Researcher: The target is the toxin HicA from Eubacteriales: MSTFIKFLLRLCRGPISNDISFDDMSRFLKSIGCSMRKKSGGSHRHFKHPDYEKTITLMENTAIRRYQINDVRELLEHLDMCPEEEE

The starting nanobody, numbered sequentially along its chain like the target, is: QVQLQESGGGLVQAGGSLRLSCAASGNILFIYLAGWYRQAPGKEREFVAGIYFSGRTDYADSVKGRFTISRDNAKNTVYLQMNSLKPEDTAVYYCAVRALLYESPDSWNDYWGQGTQVTVSS

Modelled complex:
């Protein structure tokens, strides 16, 4: 199982982790087709997927928070990237 | 590099069944979407069936209820079970995948097989 798939499945299910870095999440979101924008001079980074209406907002150089992981999980489920699991 | 190897085509009488397989090999990180297309002589290539990594499936109206697509993610293999075959199902069947590779993890790429002939006689 590739490192990409392991990261993906971790986001799709299981307990929300507090050890996911901005860099890891940013790389993952770009891999699945998101583009990143800086709209201000602050640490906010906006990720947009062409097939999803909502914007994912992360904070550069900070740990990814629980609500942000939930936002990404919703995106992944919308894209049909989360398999039915857990037996 | 990704290589798609189709198998399972052939000649079958109307009402019969065939099972197509598509084995994907290469430096694959992730197959997001896999599917089957077909092209009969003198016609445009048309969508037959598709399956997402989630397991969600889509079918062309002409094959619903007769064809079933599935995938084995551990083997990077996609299957098409074709039942109740009709002469109008005669075509070259192409496997296609949308995937990420280790050497290009930021770029989706579409890959196609060389096709396998399915012939359904009356």
């Amino acid at each position: 199982m590739s490192t990409f798939i392991k990261f993906l499945l971790r986001l799709c299910r299981g307990p929300i982790s507090n050890d996911i870095s901005f860099d890891d999440m940013s790389r993952f979101l770009k891999s699945i087709g998101c583009s990143m924008r800086k709209k201000s001079g602050g640490s906010h980074r906006h990720f947009k997927h062409p097939d999803y209406e909502k914007t994912i907002t992360l904070m550069e150089n900070t740990a990814i928070r629980r609500y942000q992981i939930n936002d990404v999980r919703e995106l992944l489920e919308h894209l049909d990237m989360c398999p039915e699991e857990e037996e | 590099q990704v290589q798609l190897q189709e198998s399972g085509g052939g000649l079958v009488q109307a009402g019969g069944s065939l099972r197509l397989s598509c084995a994907a090999s290469g430096n694959i990180l992730f197959i997001y979407l896999a599917g089957w297309y077909r092209q009969a002589p003198g016609k445009e290539r048309e969508f037959v069936a598709g399956i997402y990594f989630s397991g969600r499936t889509d079918y062309a109206d002409s094959v619903k209820g007769r064809f079933t697509i599935s995938r084995d993610n551990a083997k990077n293999t996609v299957y098409l079970q074709m039942n109740s075959l009709k002469p109008e199902d005669t075509a070259v069947y192409y496997c296609a995948v949308r995937a990420l590779l280790y050497e290009s993890p930021d770029s989706w790429n579409d890959y196609w097989g060389q096709g396998t002939q399915v012939t359904v006689s009356s």

Modeller: Every structure and change in binding here is a computed prediction, not a measurement.

Researcher: Is the variant with L29→I, S104→N and D106→G predicted to be a weaker or stronger partner for the target?

Modeller: Stronger, it appears, so it becomes the parent, the design that further mutations build on. In CDR1, I29 keeps leucine's contact with target F4 and its backbone hydrogen bond to target S2. In CDR3, position 104 makes no steady contact either way, and G106 only grazes target K30 and S31. Binder L100 and P105 lose their contacts with S31. None of this explains the gain or singles out one mutation.

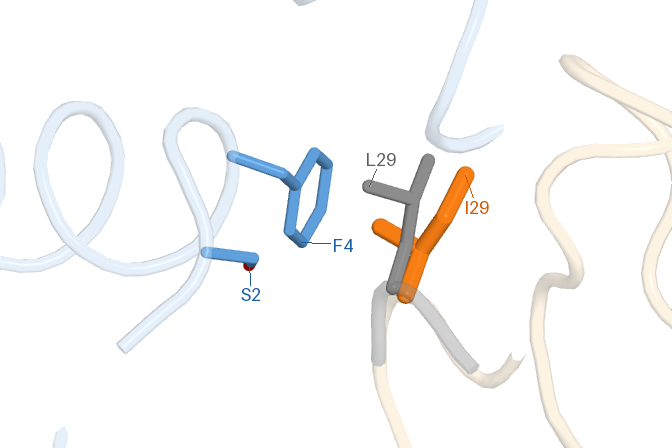
L29→I beside target S2 and F4, with the old side chain gray, the new one orange and target residues blue. Each close-up shows one of several predicted models, with close polar atoms joined by dashes; some don't hold up in repeat predictions, and the text doesn't count them.

Researcher: If we swap in Y32→D, F53→E and S54→N, does the modelled binder hold the target any differently?

Modeller: Yes, it is predicted to lose hold badly, with no reliable binding arrangement. In the parent, Y32 in CDR1 hydrogen-bonds to the backbone of target L79. In CDR2, F53 rests against target L8, M81 and P83, while S54 hydrogen-bonds to target D80. Adding acids near greasy residues and an aspartate is probably unfavorable, though the blame can't be divided.

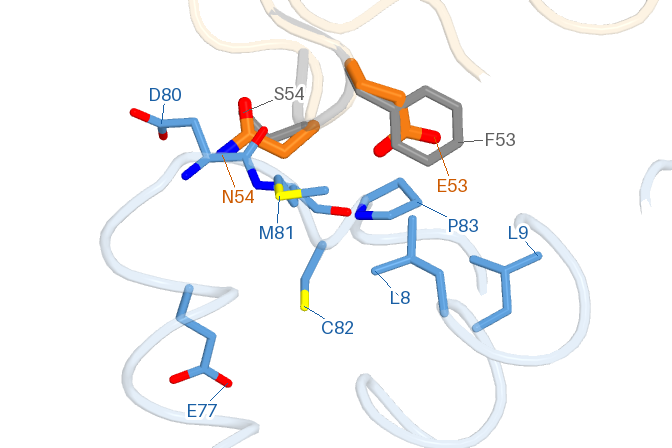
F53→E and S54→N, overlaid on the parent's pose, near target L8, D80, M81 and P83.

Researcher: I'm worried Y52→K might wreck binding. Should I be?

Modeller: Yes, binding is predicted to worsen sharply. Y52 in CDR2 lies against target D80. Lysine keeps that contact and adds a salt bridge, while binder I29 loses its bond to target S2. The charge pairing looks attractive, but a flexible, exposed lysine may be a poor substitute for a broad, rigid ring.

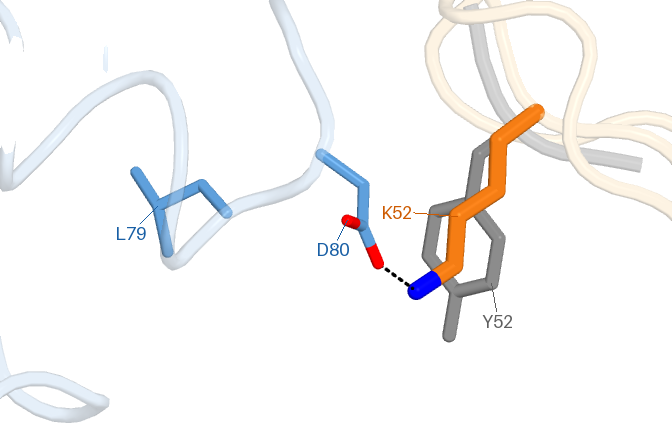
Y52→K beside target L79 and D80.

Researcher: Would Y32→Q make a stronger or a weaker candidate for binding?

Modeller: Stronger, the prediction suggests, and this is the new parent. Glutamine keeps the hydrogen bond to target L79's backbone but gives up the ring's packing against L79 and M81. CDR3 gains contacts: R98 forms a salt bridge with target D51, L100 meets target I32, and G106 makes a backbone hydrogen bond with target S31. Binder I29 loses its S2 bond, and S54 and R56 loosen around target D80. The slimmer side chain may let the loops settle more favorably.

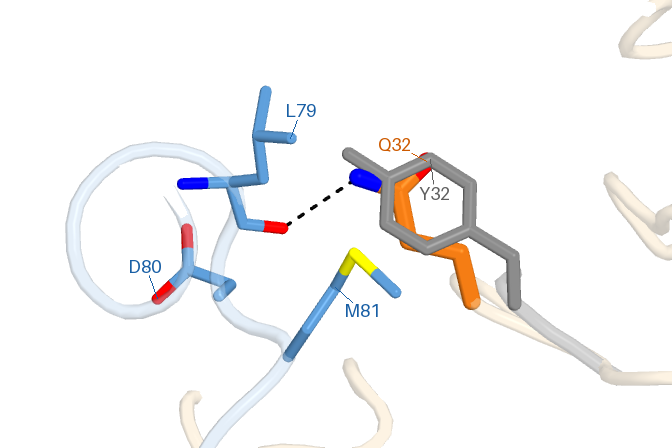
Y32→Q beside target L79, D80 and M81.

Researcher: Is the F30→A variant a weaker or stronger partner?

Modeller: Far weaker, by the prediction. The ring of F30 in CDR1 covers a hydrophobic patch formed by target F4, L8 and M81. Alanine's methyl group is too short to span it, and no convincing complex emerges. That suggests the ring is an anchor.

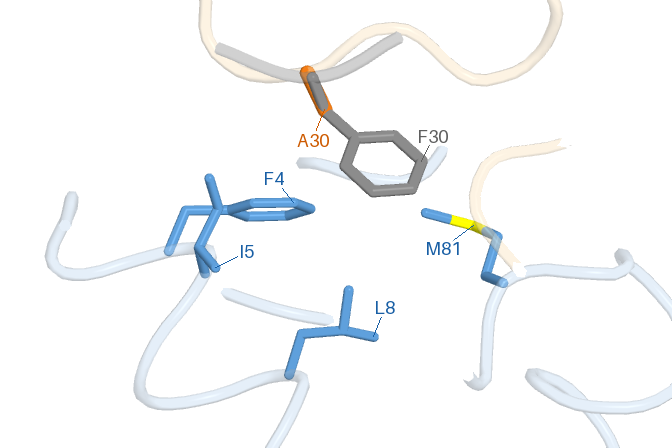
F30→A with target F4, I5, L8 and M81.

Researcher: With Y52→L, does the binder hold on any differently?

Modeller: Yes, its predicted hold is much poorer. Tyrosine's contact with target D80 gives way to an uncertain placement of the whole binder. Since neither lysine nor leucine substitutes, I infer that this position needs tyrosine's flat shape, or possibly its hydroxyl, more than charge or greasiness alone.

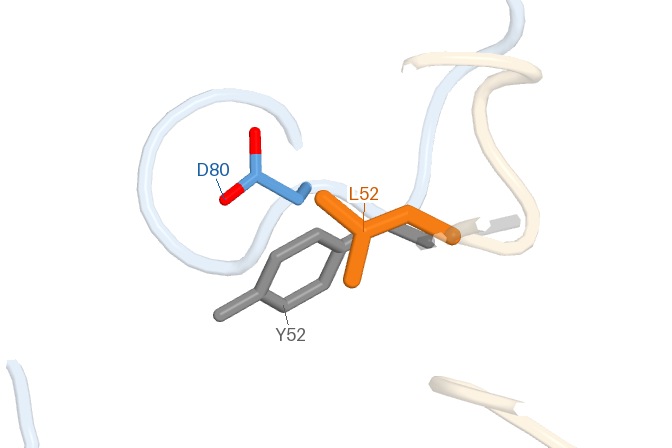
Y52→L beside target D80.

Researcher: Should I worry that I29→F might spoil binding?

Modeller: No, it seems to leave predicted binding about the same, so the parent keeps I29. Both side chains lean on target F4, though the variant loses the contact between binder W108 and target M81. This CDR1 position apparently accepts various hydrophobic shapes without rewarding extra bulk.

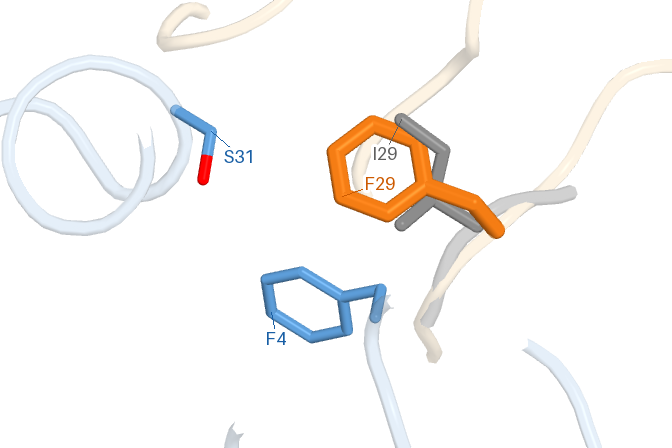
I29→F with target F4 and S31.

Researcher: Would G106→Y be a stronger or a weaker candidate?

Modeller: Much weaker, it seems from the model. Tyrosine lies against target K30 and S31, but glycine's backbone bond to S31 disappears. So do the contacts of binder R98, L100 and W108 with target D51, I32 and M81, respectively. Binder I29, S54 and R56 regain their earlier contacts, evidently without compensating. Glycine probably lets CDR3 approach the target helix more closely than a bulky residue can.

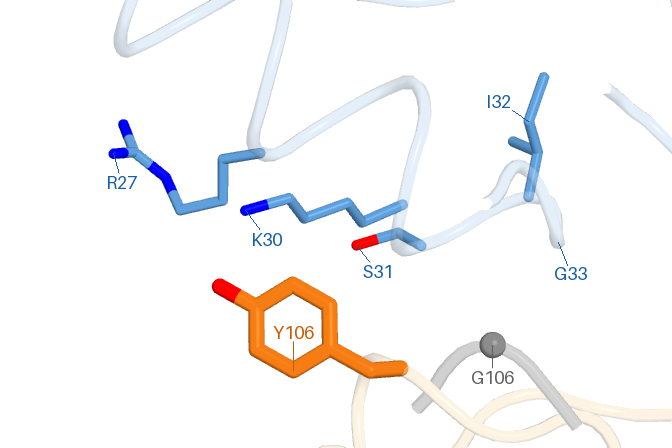
G106→Y near target K30, S31, I32 and G33.

Researcher: Does A34→M make a weaker or stronger partner?

Modeller: A stronger one is predicted, and it becomes the parent. Neither residue at this CDR1 position touches the target steadily, and the only contact gained is binder R56 settling against target D80. Methionine might fill space within the nanobody and support its loops, but the contacts don't establish that.

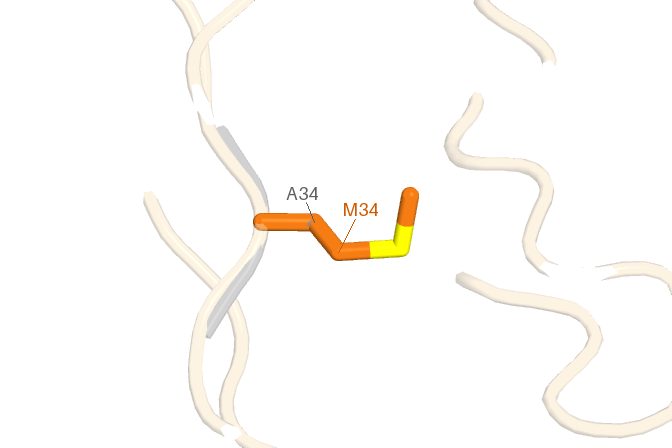
A34→M, with no target residue close enough to be drawn.

Researcher: If we swap in S54→M, R98→A and G106→D, does the hold change?

Modeller: Yes, it is predicted to weaken greatly, and the binder finds no dependable position. Methionine lacks the hydroxyl that S54 offers target D80, alanine cannot replace R98's salt bridge to target D51, and aspartate restricts the backbone that bonds to target S31. Any of these could contribute, although the starting design does accommodate D106.

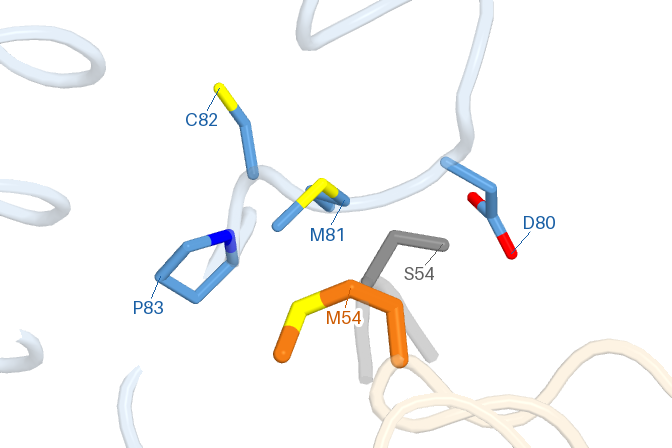
S54→M near target D80, M81, C82 and P83.

Researcher: I'm uneasy about binding with Y52→E, R98→V and G106→Q. Should I be?

Modeller: Yes, a large loss is predicted, with the binder's placement unresolved. Glutamate replaces the ring beside target D80 with a like charge, valine removes the partner for target D51, and glutamine adds bulk by target S31. Repulsion and crowding are plausible, but their effects can't be separated.

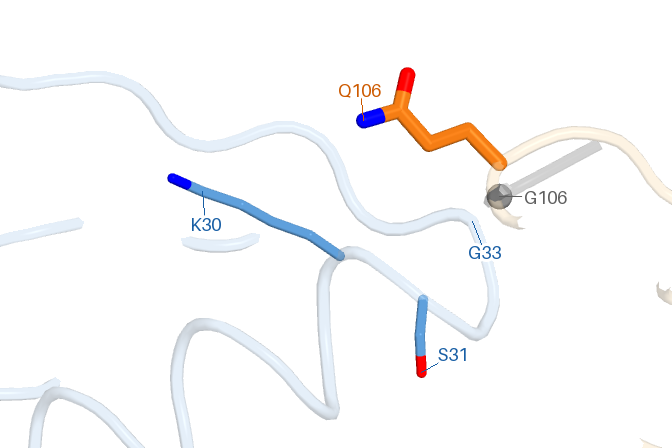
G106→Q, overlaid on the parent's pose, near target K30, S31 and G33.

Researcher: Would F30→I, Y52→K and F53→Y give a stronger or a weaker candidate?

Modeller: Weaker, the model suggests. Binder I30 still touches target F4 and I5 but no longer reaches L8 or M81. Y53 keeps phenylalanine's contacts with target M81 and P83 and adds L8, perhaps partly filling the gap. K52 pairs with target D80, while binder S54 trades its bond to D80's side chain for one to the backbone, and R98 loses its salt bridge. The decline is milder than with Y52→K alone, but the parents differ.

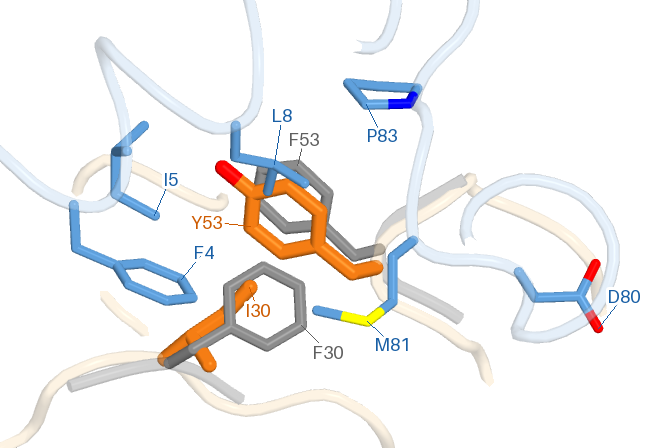
F30→I and F53→Y with target F4, I5, L8, M81 and P83.

Researcher: Is the variant with I29→L, Y52→K and F53→Y a weaker or stronger partner?

Modeller: It is predicted to be far weaker. L29 touches target F4 as isoleucine does, K52 again pairs with target D80, and Y53 again reaches target L8. Binder S54 loses its bond to D80's side chain, and W108 leaves target M81. Lysine is the likeliest culprit, given its effect alone, but the contacts don't explain why this fares worse than the preceding variant.

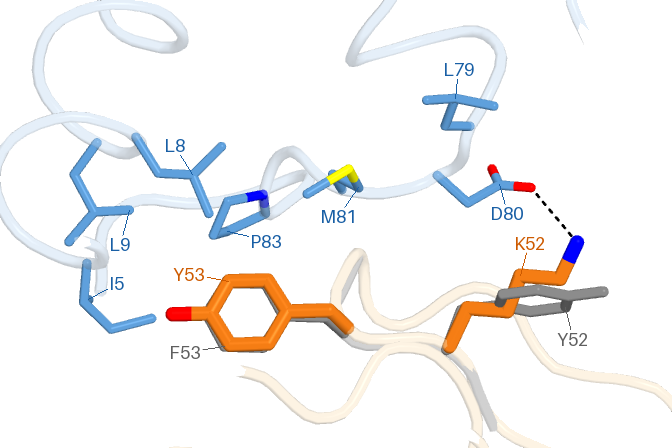
Y52→K and F53→Y near target L8, D80, M81 and P83.

Researcher: With F30→K, Y52→N and R56→H, does the binder hold on any differently?

Modeller: Yes, the predicted hold drops steeply, leaving no trustworthy complex. Lysine brings a charge to the greasy patch around target F4 and L8. In CDR2, asparagine removes the ring beside target D80, and mostly neutral histidine is unlikely to preserve R56's salt bridge to it. All are plausible liabilities.

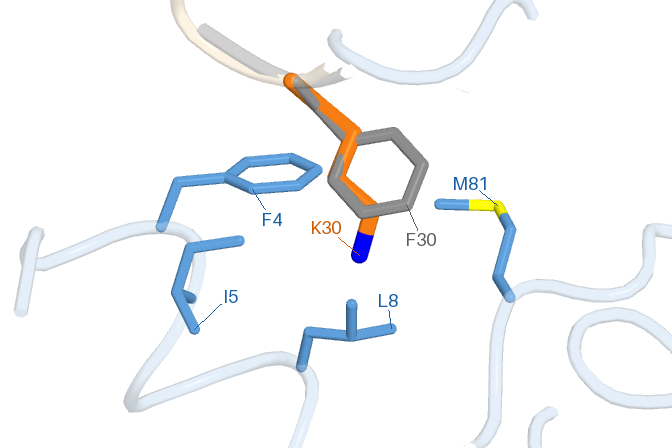
F30→K, overlaid on the parent's pose, with target F4, I5, L8 and M81.

Researcher: Might Y52→G, S54→H and L100→H wreck binding?

Modeller: Yes, it is expected to suffer severely, and no clear binding mode remains. Glycine takes away the ring against target D80, histidine may crowd the spot where serine bonds to that residue, and a polar ring replaces the leucine against target I32. Losing Y52 could suffice, so this says little about position 100.

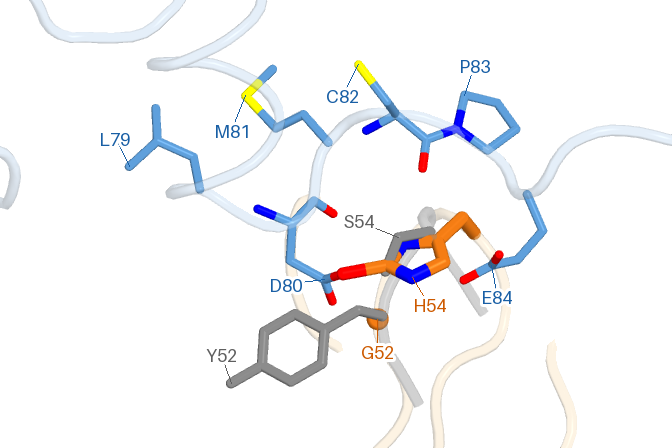
S54→H and Y52→G near target L79, D80, M81 and P83.

Researcher: Would F30→Q, R56→K and G106→D make a stronger or a weaker candidate?

Modeller: Much weaker, according to the prediction, with no well-defined complex. Polar glutamine seems ill suited to the hydrophobic target patch that F30 covers, and aspartate may disturb the backbone bond to target S31. Lysine keeps the positive charge that R56 offers target D80, so it might be harmless alone.

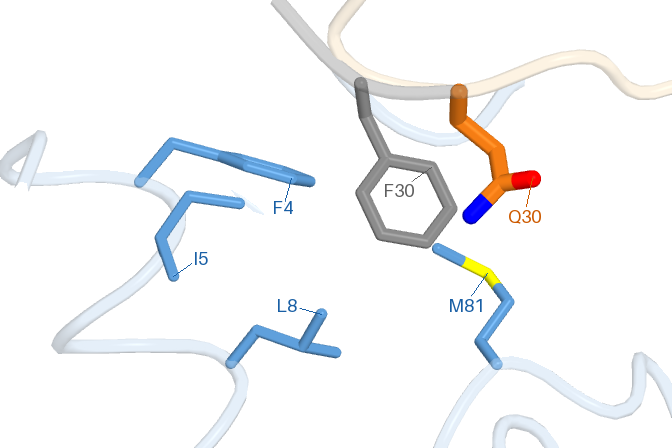
F30→Q with target F4, I5, L8 and M81.

Researcher: Which design comes out best overall?

Modeller: The parent carrying L29→I, Y32→Q, A34→M, S104→N and D106→G. It has a confidently modelled interface and is predicted to bind far better than the start. Its sequence is: QVQLQESGGGLVQAGGSLRLSCAASGNIIFIQLMGWYRQAPGKEREFVAGIYFSGRTDYADSVKGRFTISRDNAKNTVYLQMNSLKPEDTAVYYCAVRALLYENPGSWNDYWGQGTQVTVSS

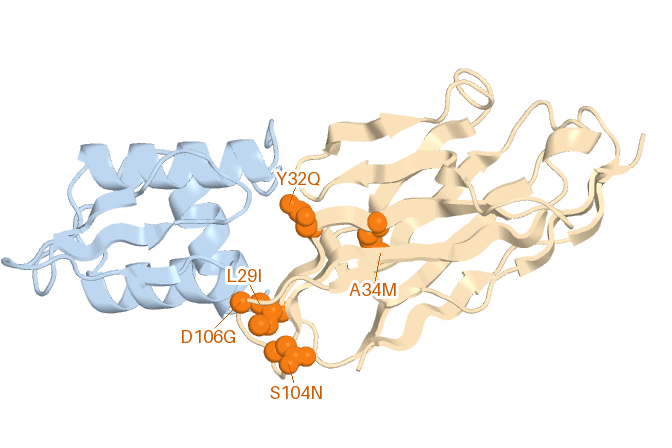
The whole final complex, with the target pale blue, the binder pale orange and side chains that differ from the start as orange spheres.

Researcher: What does this target want from a binder?

Modeller: The predictions favor hydrophobic cover for target F4, I5, L8, M81 and P83, supplied by phenylalanines at binder positions 30 and 53, with some latitude at 29. Around target D80 they favor Y52's ring, S54's small hydrogen-bonding side chain and R56's positive charge, though the latter two, like F53, are never changed alone. Glutamine at binder 32 suits the backbone of target L79, and methionine at 34 seems to help indirectly. In CDR3, the favored arrangement has R98 pairing with target D51, L100 and W108 against target I32, and glycine at 106 beside target S31.

They disfavor shrinking F30, replacing Y52 even to gain a salt bridge, and adding bulk at 106. Charged or polar side chains against the hydrophobic patch, and acids near target D80, also look unfavorable, though that evidence comes only from combined mutations.